Scientist: The target is a DUF493 domain-containing protein from Deferribacter.

Target sequence: MKGIDKQKIKDLIDFPVIYTFKIIGVNSDSFILDVEGIFSQKEILSLKWEKSRLNKYISATVIVEISNEDELIAYYEKIKAIKEVKYFL

Starting binder: QMNLKKIKKILKKKAEKIEMGSYELVNIRLYLRSNKKERKEVKKFLEKEANKKASKIDDEKADDIAFALRKIIEVL

Co-folded model of the target and the binder:
């Protein structure tokens, strides 16, 4: 799978932007700590957790201000590197 | 080369494989950001798939797929 198209981001998004990340992974303490760690240097405007019905998975909905395309891509790279992540967008 | 039929196929496949961390969903989200009519149709498609999976009794995998599909819908 190819990476994220930086020029397309620049064409589509006017920065700064209030951006919503959706991050789904295994419902474990280590996953939760990893998600929180990624955003530890950022003012979090909203953070909401939702468990799947059988508690196997957990979703993080994280709203932050993103200043530019490089920052956006860097966050996606950190999210992708989370050991127990399943989906993100 | 994004088109609506391909997007639907990718999203269904990704939801059924709950262990994929890839940029494909991000790229689909970016494409749909500028294509309002296609975005609405994709959301409708995903809602149908999520409801179909959620209606299966005693199917833990289908339930988890429905969860995944609904989380995708929330940010489109």
């Amino acid at each position: 799978m190819k990476g994220i198209d930086k020029q397309k981001i620049k064409d589509l998004i006017d920065f700064p932007v209030i951006y919503t990340f959706k991050i789904i992974g295994v419902n474990s303490d280590s996953f939760i700590l990893d998600v929180e760690g990624i955003f530890s240097q950022k003012e979090i405007l909203s953070l909401k957790w939702e468990k799947s019905r059988l508690n196997k998975y957990i979703s993080a909905t994280v709203i932050v201000e993103i200043s530019n395309e490089d920052e956006l891509i860097a966050y996606y790279e950190k999210i992708k590197a989370i050991k127990e992540v399943k989906y993100f967008l | 080369q994004m088109n609506l039929k391909k997007i639907k196929k990718i999203l269904k496949k990704k939801a059924e494989k709950i262990e994929m961390g890839s940029y494909e969903l991000v790229n689909i989200r970016l494409y749909l950001r500028s294509n309002k009519k296609e975005r609405k149709e994709v959301k409708k498609f995903l809602e149908k798939e999520a409801n179909k999976k959620a209606s299966k009794i005693d199917d833990e995998k289908a339930d988890d797929i429905a969860f995944a599909l609904r989380k995708i819908i929330e940010v489109l």

Colleague: Every structure and effect here is predicted; none comes from measurement.

Scientist: The first step changes the binder's arginine 29 to lysine and aspartate 63 to serine. Arg29, in helix 2, lies against the target's Tyr19 and Leu89 and hydrogen-bonds to the backbone of Thr20 and Leu89. Asp63, in helix 4, forms a salt bridge with target Arg53. Would this hurt the binder's grip?

Colleague: No, predicted binding holds steady, so the starting design remains the incumbent. Lysine loses Tyr19 but keeps the backbone bonds, and serine hydrogen-bonds to Arg53. Each seems an adequate substitute.

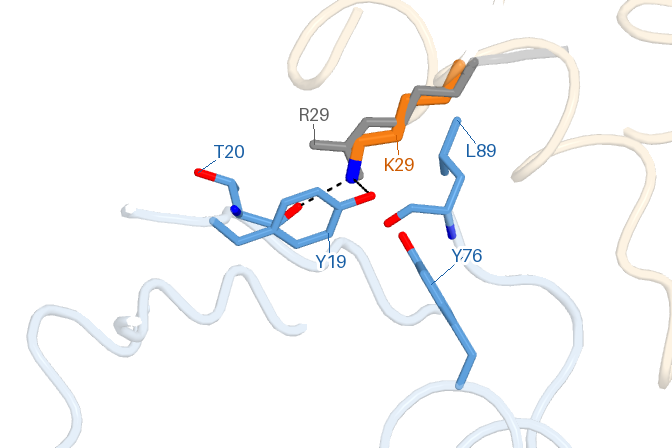
Arginine 29 to lysine near Tyr19, Thr20 and Leu89, with the old side chain gray, the new one orange and target residues blue. In every panel, a dashed line is a polar contact in that particular model; only those that persist from model to model count as bonds in the text.

Scientist: Binder Lys14, in helix 1, has no lasting target contact. After lysine 14 to tyrosine, does the design bind more or less avidly?

Colleague: Apparently neither; modelled binding looks unchanged. The ring only grazes the target's Tyr87, probably too lightly to matter.

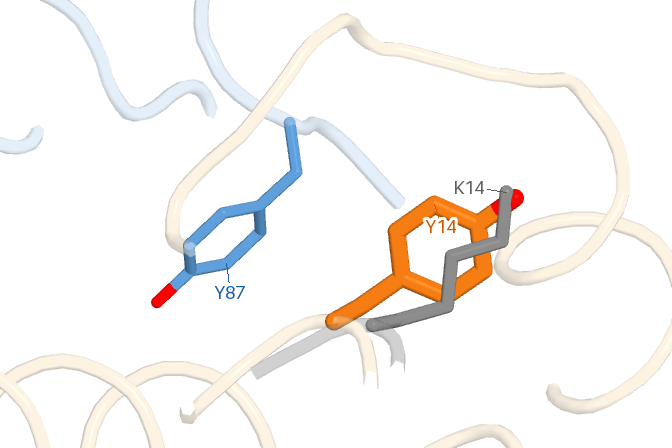
Lysine 14 to tyrosine, beside target Tyr87.

Scientist: Next come arginine 33 to lysine and phenylalanine 67 to isoleucine. Arg33, in helix 2, touches target Ile13. Phe67, in helix 4, rests on the target's Glu50, Lys51, Ser52, Tyr57 and Ser59. Is this a poorer binder than the incumbent?

Colleague: Yes, it is predicted to be poorer. Lys33 touches target Leu12 and Ile13, but Ile67 makes no lasting contact, and binder Lys71 stops leaning on target Lys22 and Ile24. Losing the ring is the likely cause, though this pair cannot establish that.

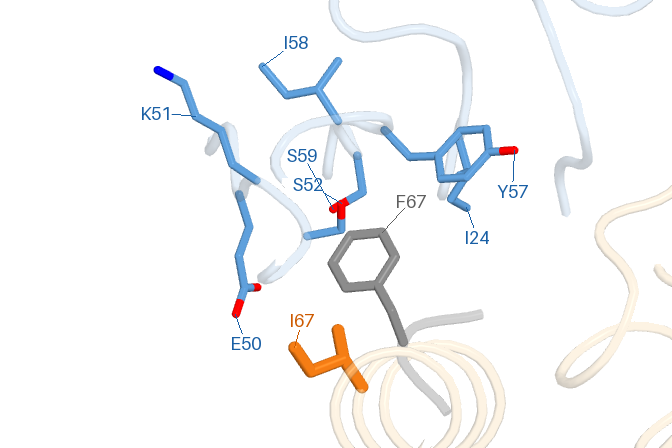
Phenylalanine 67 to isoleucine, with target Glu50, Lys51, Ser52, Tyr57 and Ser59.

Scientist: Now glutamate 19 to tyrosine accompanies arginine 29 to lysine. Glu19, in a binder loop, just brushes target Lys86, while Arg29 holds the target's Tyr19, Thr20 and Leu89. What happens to binding?

Colleague: It likely stays put. The new tyrosine only skims target Lys86 and Tyr87. Lys29 again keeps the backbone bonds, adding one to the target's Tyr19 side chain. A long, positive hydrogen-bond donor seems sufficient there.

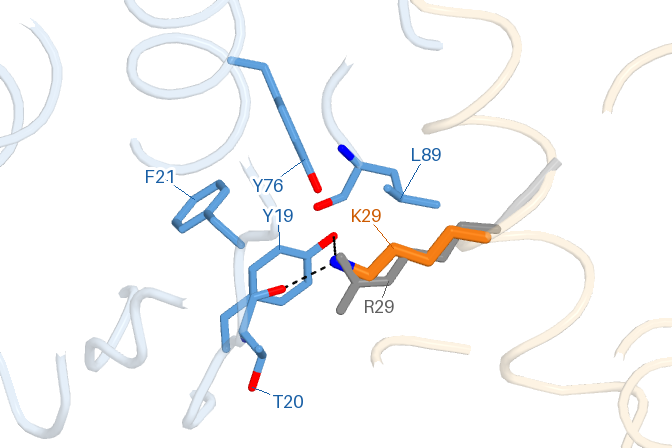
Arginine 29 to lysine, with target Tyr19, Thr20, Phe21 and Leu89.

Scientist: Take phenylalanine 67 to alanine alone, removing the ring that covers the target's Glu50 to Ser52, Tyr57 and Ser59. Is binding gained or reduced?

Colleague: Reduced, in the prediction. Alanine makes no steady contact with that patch. This isolates position 67 and suggests that the surface needs a broad side chain with enough reach, which isoleucine also lacks.

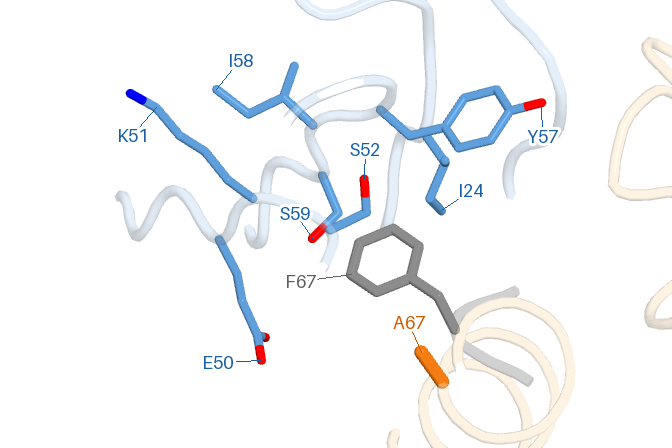
Phenylalanine 67 to alanine, facing target Glu50, Lys51, Ser52, Tyr57 and Ser59.

Scientist: The next step combines arginine 29 to tryptophan with leucine 30 to alanine. Arg29 bonds to the target backbone at Thr20 and Leu89, and its neighbor Leu30 touches target Ile9. Would this hurt the grip?

Colleague: Yes, it is expected to weaken binding greatly. Trp29 keeps target Tyr19 but loses the backbone bonds, and Ala30 trades Ile9 for Leu12 and Ile13. The binder's Tyr23 and Val26 also leave target Phe88. Helix 2 seems to sit differently, and either mutation could be responsible.

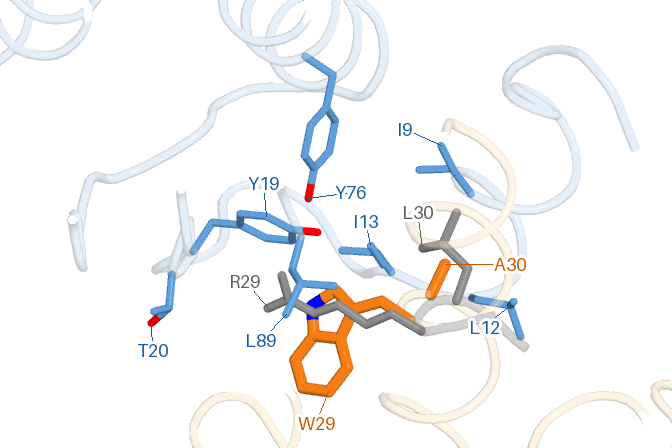
Arginine 29 to tryptophan and leucine 30 to alanine, with target Ile9, Leu12, Ile13, Tyr19, Thr20 and Leu89.

Scientist: Glu60, in the binder's helix 4, lies against target Leu54. After glutamate 60 to lysine, is binding more or less avid?

Colleague: Neither, by the prediction. Lysine touches Leu54 too. A leucine has no charge to pair with, which may explain why reversing the charge matters so little.

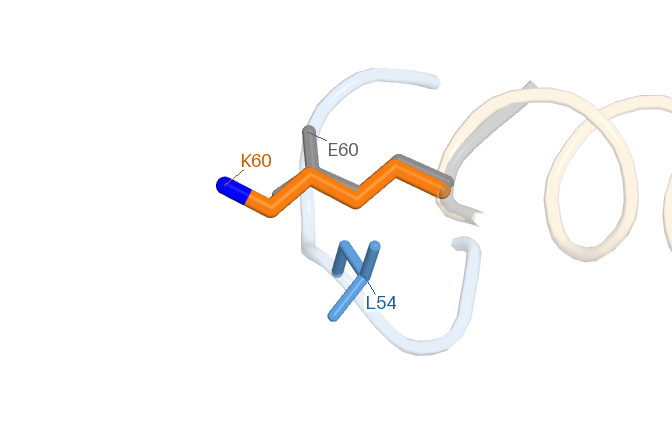
Glutamate 60 to lysine, beside target Leu54.

Scientist: Aspartate 63 to tyrosine replaces the binder's salt-bridge partner for target Arg53. Is that a poorer binder?

Colleague: No, it is modelled as equivalent. Tyrosine lies against Arg53 instead. With serine also tolerated, the salt bridge looks dispensable, perhaps because water competes for charges on a target loop.

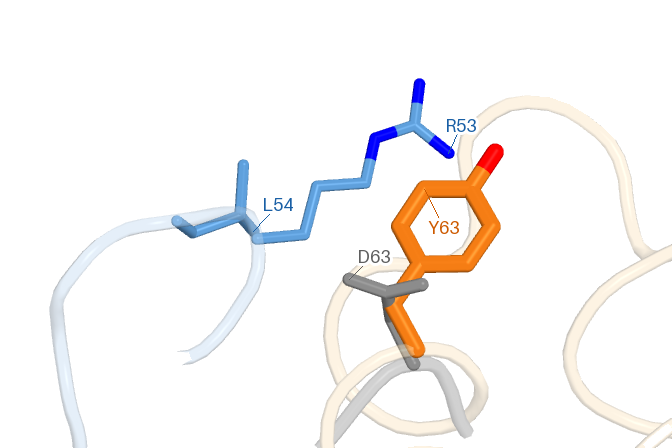
Aspartate 63 to tyrosine, near target Arg53 and Leu54.

Scientist: What happens with glutamate 19 to arginine plus glutamate 60 to aspartate? The old side chains brush target Lys86 and touch target Leu54, respectively.

Colleague: Predicted binding stays put. Arg19 still only skims Lys86, and the shorter Asp60 still reaches Leu54, so the interface appears little altered.

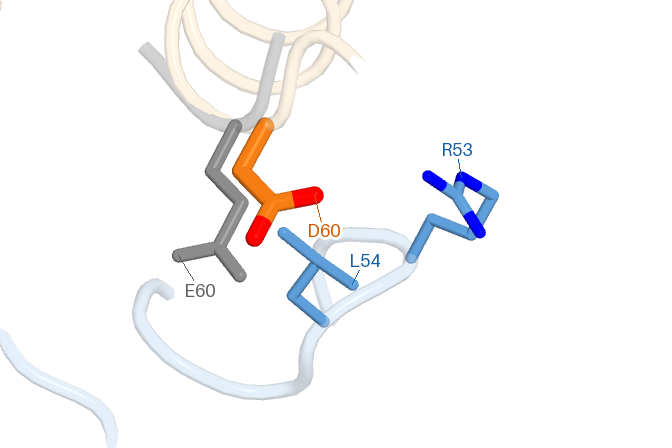
Glutamate 60 to aspartate, near target Arg53 and Leu54.

Scientist: Now isoleucine 18 to glutamine and lysine 71 to tryptophan. Ile18, in a binder loop, nestles against the target's Tyr57, Lys86 and Tyr87. Lys71, in helix 4, touches target Lys22, Ile24 and Ser59 and forms a salt bridge with Glu50. Is binding gained or reduced?

Colleague: Sharply reduced, the prediction says. Gln18 hydrogen-bonds to Tyr87 but gives up the nonpolar packing. Trp71 loses the salt bridge, bonds to Ser59 and spreads over target Lys22 to Ile24 and Tyr87 to Leu89. Meanwhile binder Phe67 leaves Glu50 and Lys51, and binder Leu25 leaves Tyr87. The bulky ring may displace its neighbors, though the loss of Ile18 could matter as much.

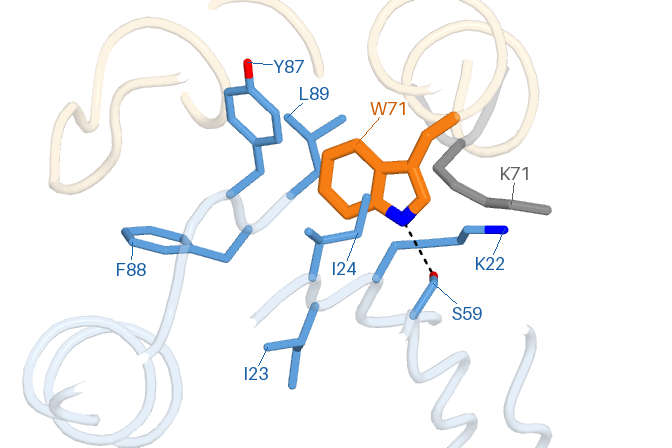
Lysine 71 to tryptophan, among target Lys22, Ile24, Ser59, Tyr87 and Leu89.

Scientist: This step pairs aspartate 63 to serine with lysine 71 to asparagine. The old residues form salt bridges with target Arg53 and Glu50, respectively. Would this hurt the grip?

Colleague: No, it improves predicted binding, and this design becomes the incumbent. Ser63 hydrogen-bonds to Arg53, as does the backbone of binder Ile57. Asn71 bonds to target Lys22 and Ser59 while still touching Ile24. A compact, neutral amide may suit Lys22 better than another positive charge does. Ser63 brought no gain in its earlier pairing, which points to Asn71, but neither is tested alone.

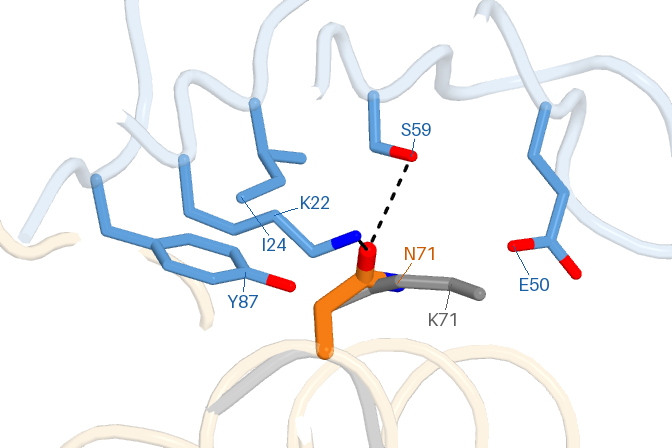
Lysine 71 to asparagine, with target Lys22, Ile24, Glu50 and Ser59.

Scientist: On that new incumbent, binder Lys14 still has no steady partner. After lysine 14 to glutamine, is binding more or less avid?

Colleague: Apparently neither; computed binding looks unchanged. Glutamine finds no partner either, so this side chain seems to contribute little.

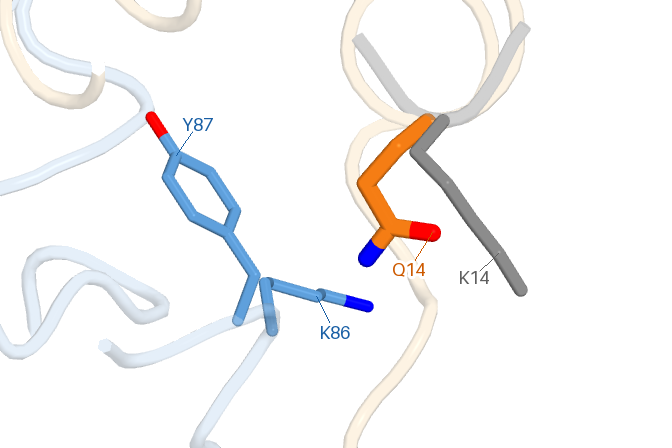
Lysine 14 to glutamine, with target Lys86 and Tyr87.

Scientist: Then phenylalanine 67 to tryptophan, again at the binder's contact with target Glu50 to Ser52, Tyr57 and Ser59. Is it a poorer binder than the incumbent?

Colleague: No, it is predicted to be better, and it takes over, keeping Ser63 and Asn71. Trp67 retains those contacts, extends to target Ile24 and Ile58, and hydrogen-bonds to Glu50 and the Lys51 backbone. The larger ring and its NH donor probably suit this broad, partly polar patch. Elsewhere, binder Lys14 and Lys17 gain backbone hydrogen bonds to target Tyr87, while binder Ile57 loses its bond to Arg53.

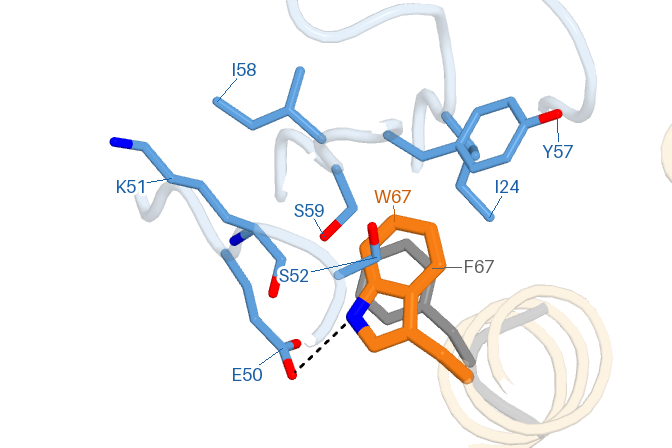
Phenylalanine 67 to tryptophan, against target Ile24, Glu50, Lys51, Tyr57, Ile58 and Ser59.

Scientist: Binder Glu19 now brushes target Lys86 and Tyr87. What happens with glutamate 19 to arginine on its own?

Colleague: Binding likely goes down. Arginine brushes the same residues, so the contacts don't explain it. Repulsion from Lys86 is conceivable, but the same mutation was tolerated alongside Asp60 in the starting design, so any penalty seems to depend on context.

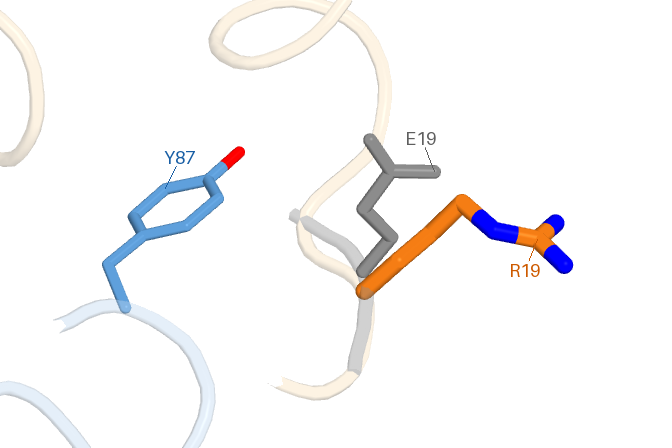
Glutamate 19 to arginine, near target Tyr87.

Scientist: Binder Leu30 rests on target Ile9. Is binding gained or reduced with leucine 30 to phenylalanine?

Colleague: Greatly reduced, according to the model. Phe30 touches both Ile9 and Leu12, yet binder Lys14 and Lys17 lose their hold on target Tyr87. The ring may be too bulky and shift the binder. With the alanine-containing variant also faring badly, leucine's size seems a good match.

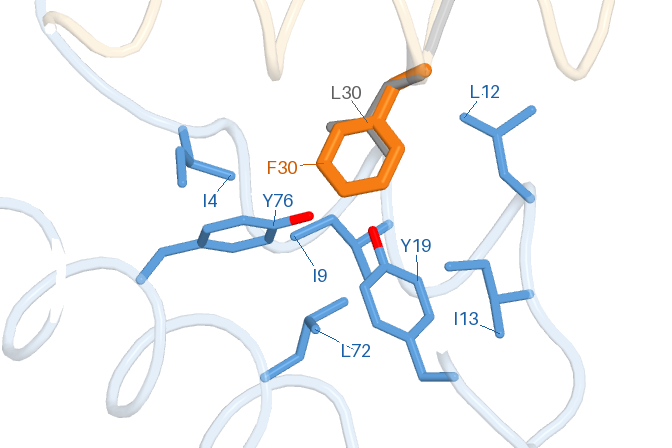
Leucine 30 to phenylalanine, with target Ile4, Ile9, Leu12 and Ile13.

Scientist: Glu74, in the binder's helix 4, forms a salt bridge with target Lys22 but also sits near target Glu50. Would glutamate 74 to serine hurt the grip?

Colleague: No, binding should hold steady in the prediction, and the incumbent stays. Serine hydrogen-bonds to Lys22. Losing the attraction may be offset by relieving the repulsion from Glu50.

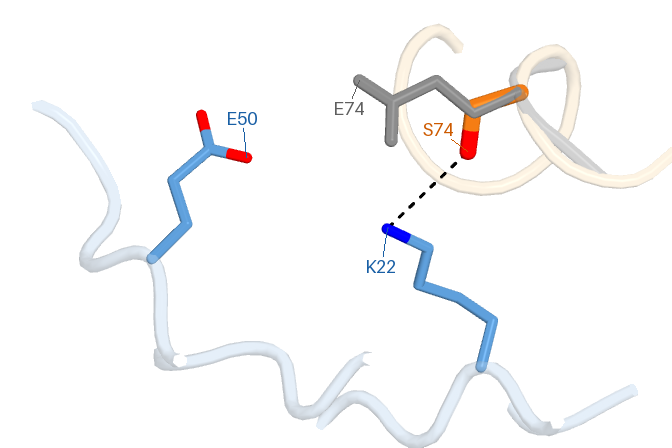
Glutamate 74 to serine, near target Lys22 and Glu50.

Scientist: Which design comes out best overall?

Colleague: The one carrying aspartate 63 to serine, lysine 71 to asparagine and phenylalanine 67 to tryptophan. It is predicted to bind far better than the start, with a confidently modelled interface.

Final binder: QMNLKKIKKILKKKAEKIEMGSYELVNIRLYLRSNKKERKEVKKFLEKEANKKASKIDDEKASDIAWALRNIIEVL

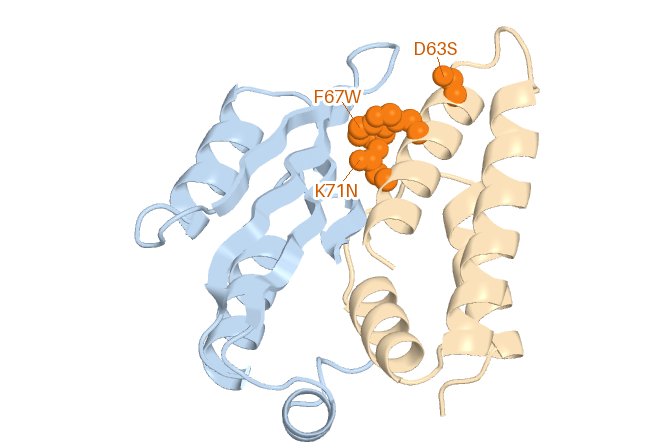
The final complex, with the target pale blue, the binder pale orange and the side chains that differ from the start as orange spheres.

Scientist: So what does this target want from a binder?

Colleague: On helix 4, the predictions favor a large aromatic at 67, preferably tryptophan, covering the target's strands around Glu50 and Tyr57. They favor a compact polar residue at 71, bonding to target Lys22 and Ser59, here paired with serine at 63. On helix 2, they favor arginine or lysine at 29 to reach the target's Thr20 and Leu89 backbone, and leucine at 30 against Ile9. The binder's Tyr23, Leu25 and Val26 supply further packing, though none is varied.

Binder positions 14, 60, 63 and 74 look tolerant, and the salt bridges at 63 and 74 appear replaceable. The predictions argue against shrinking 67, putting phenylalanine at 30, or placing arginine at 19 in the final design. They also disfavor tryptophan at 29 or 71, alanine at 30 and glutamine at 18, although each of those is seen only in a pair.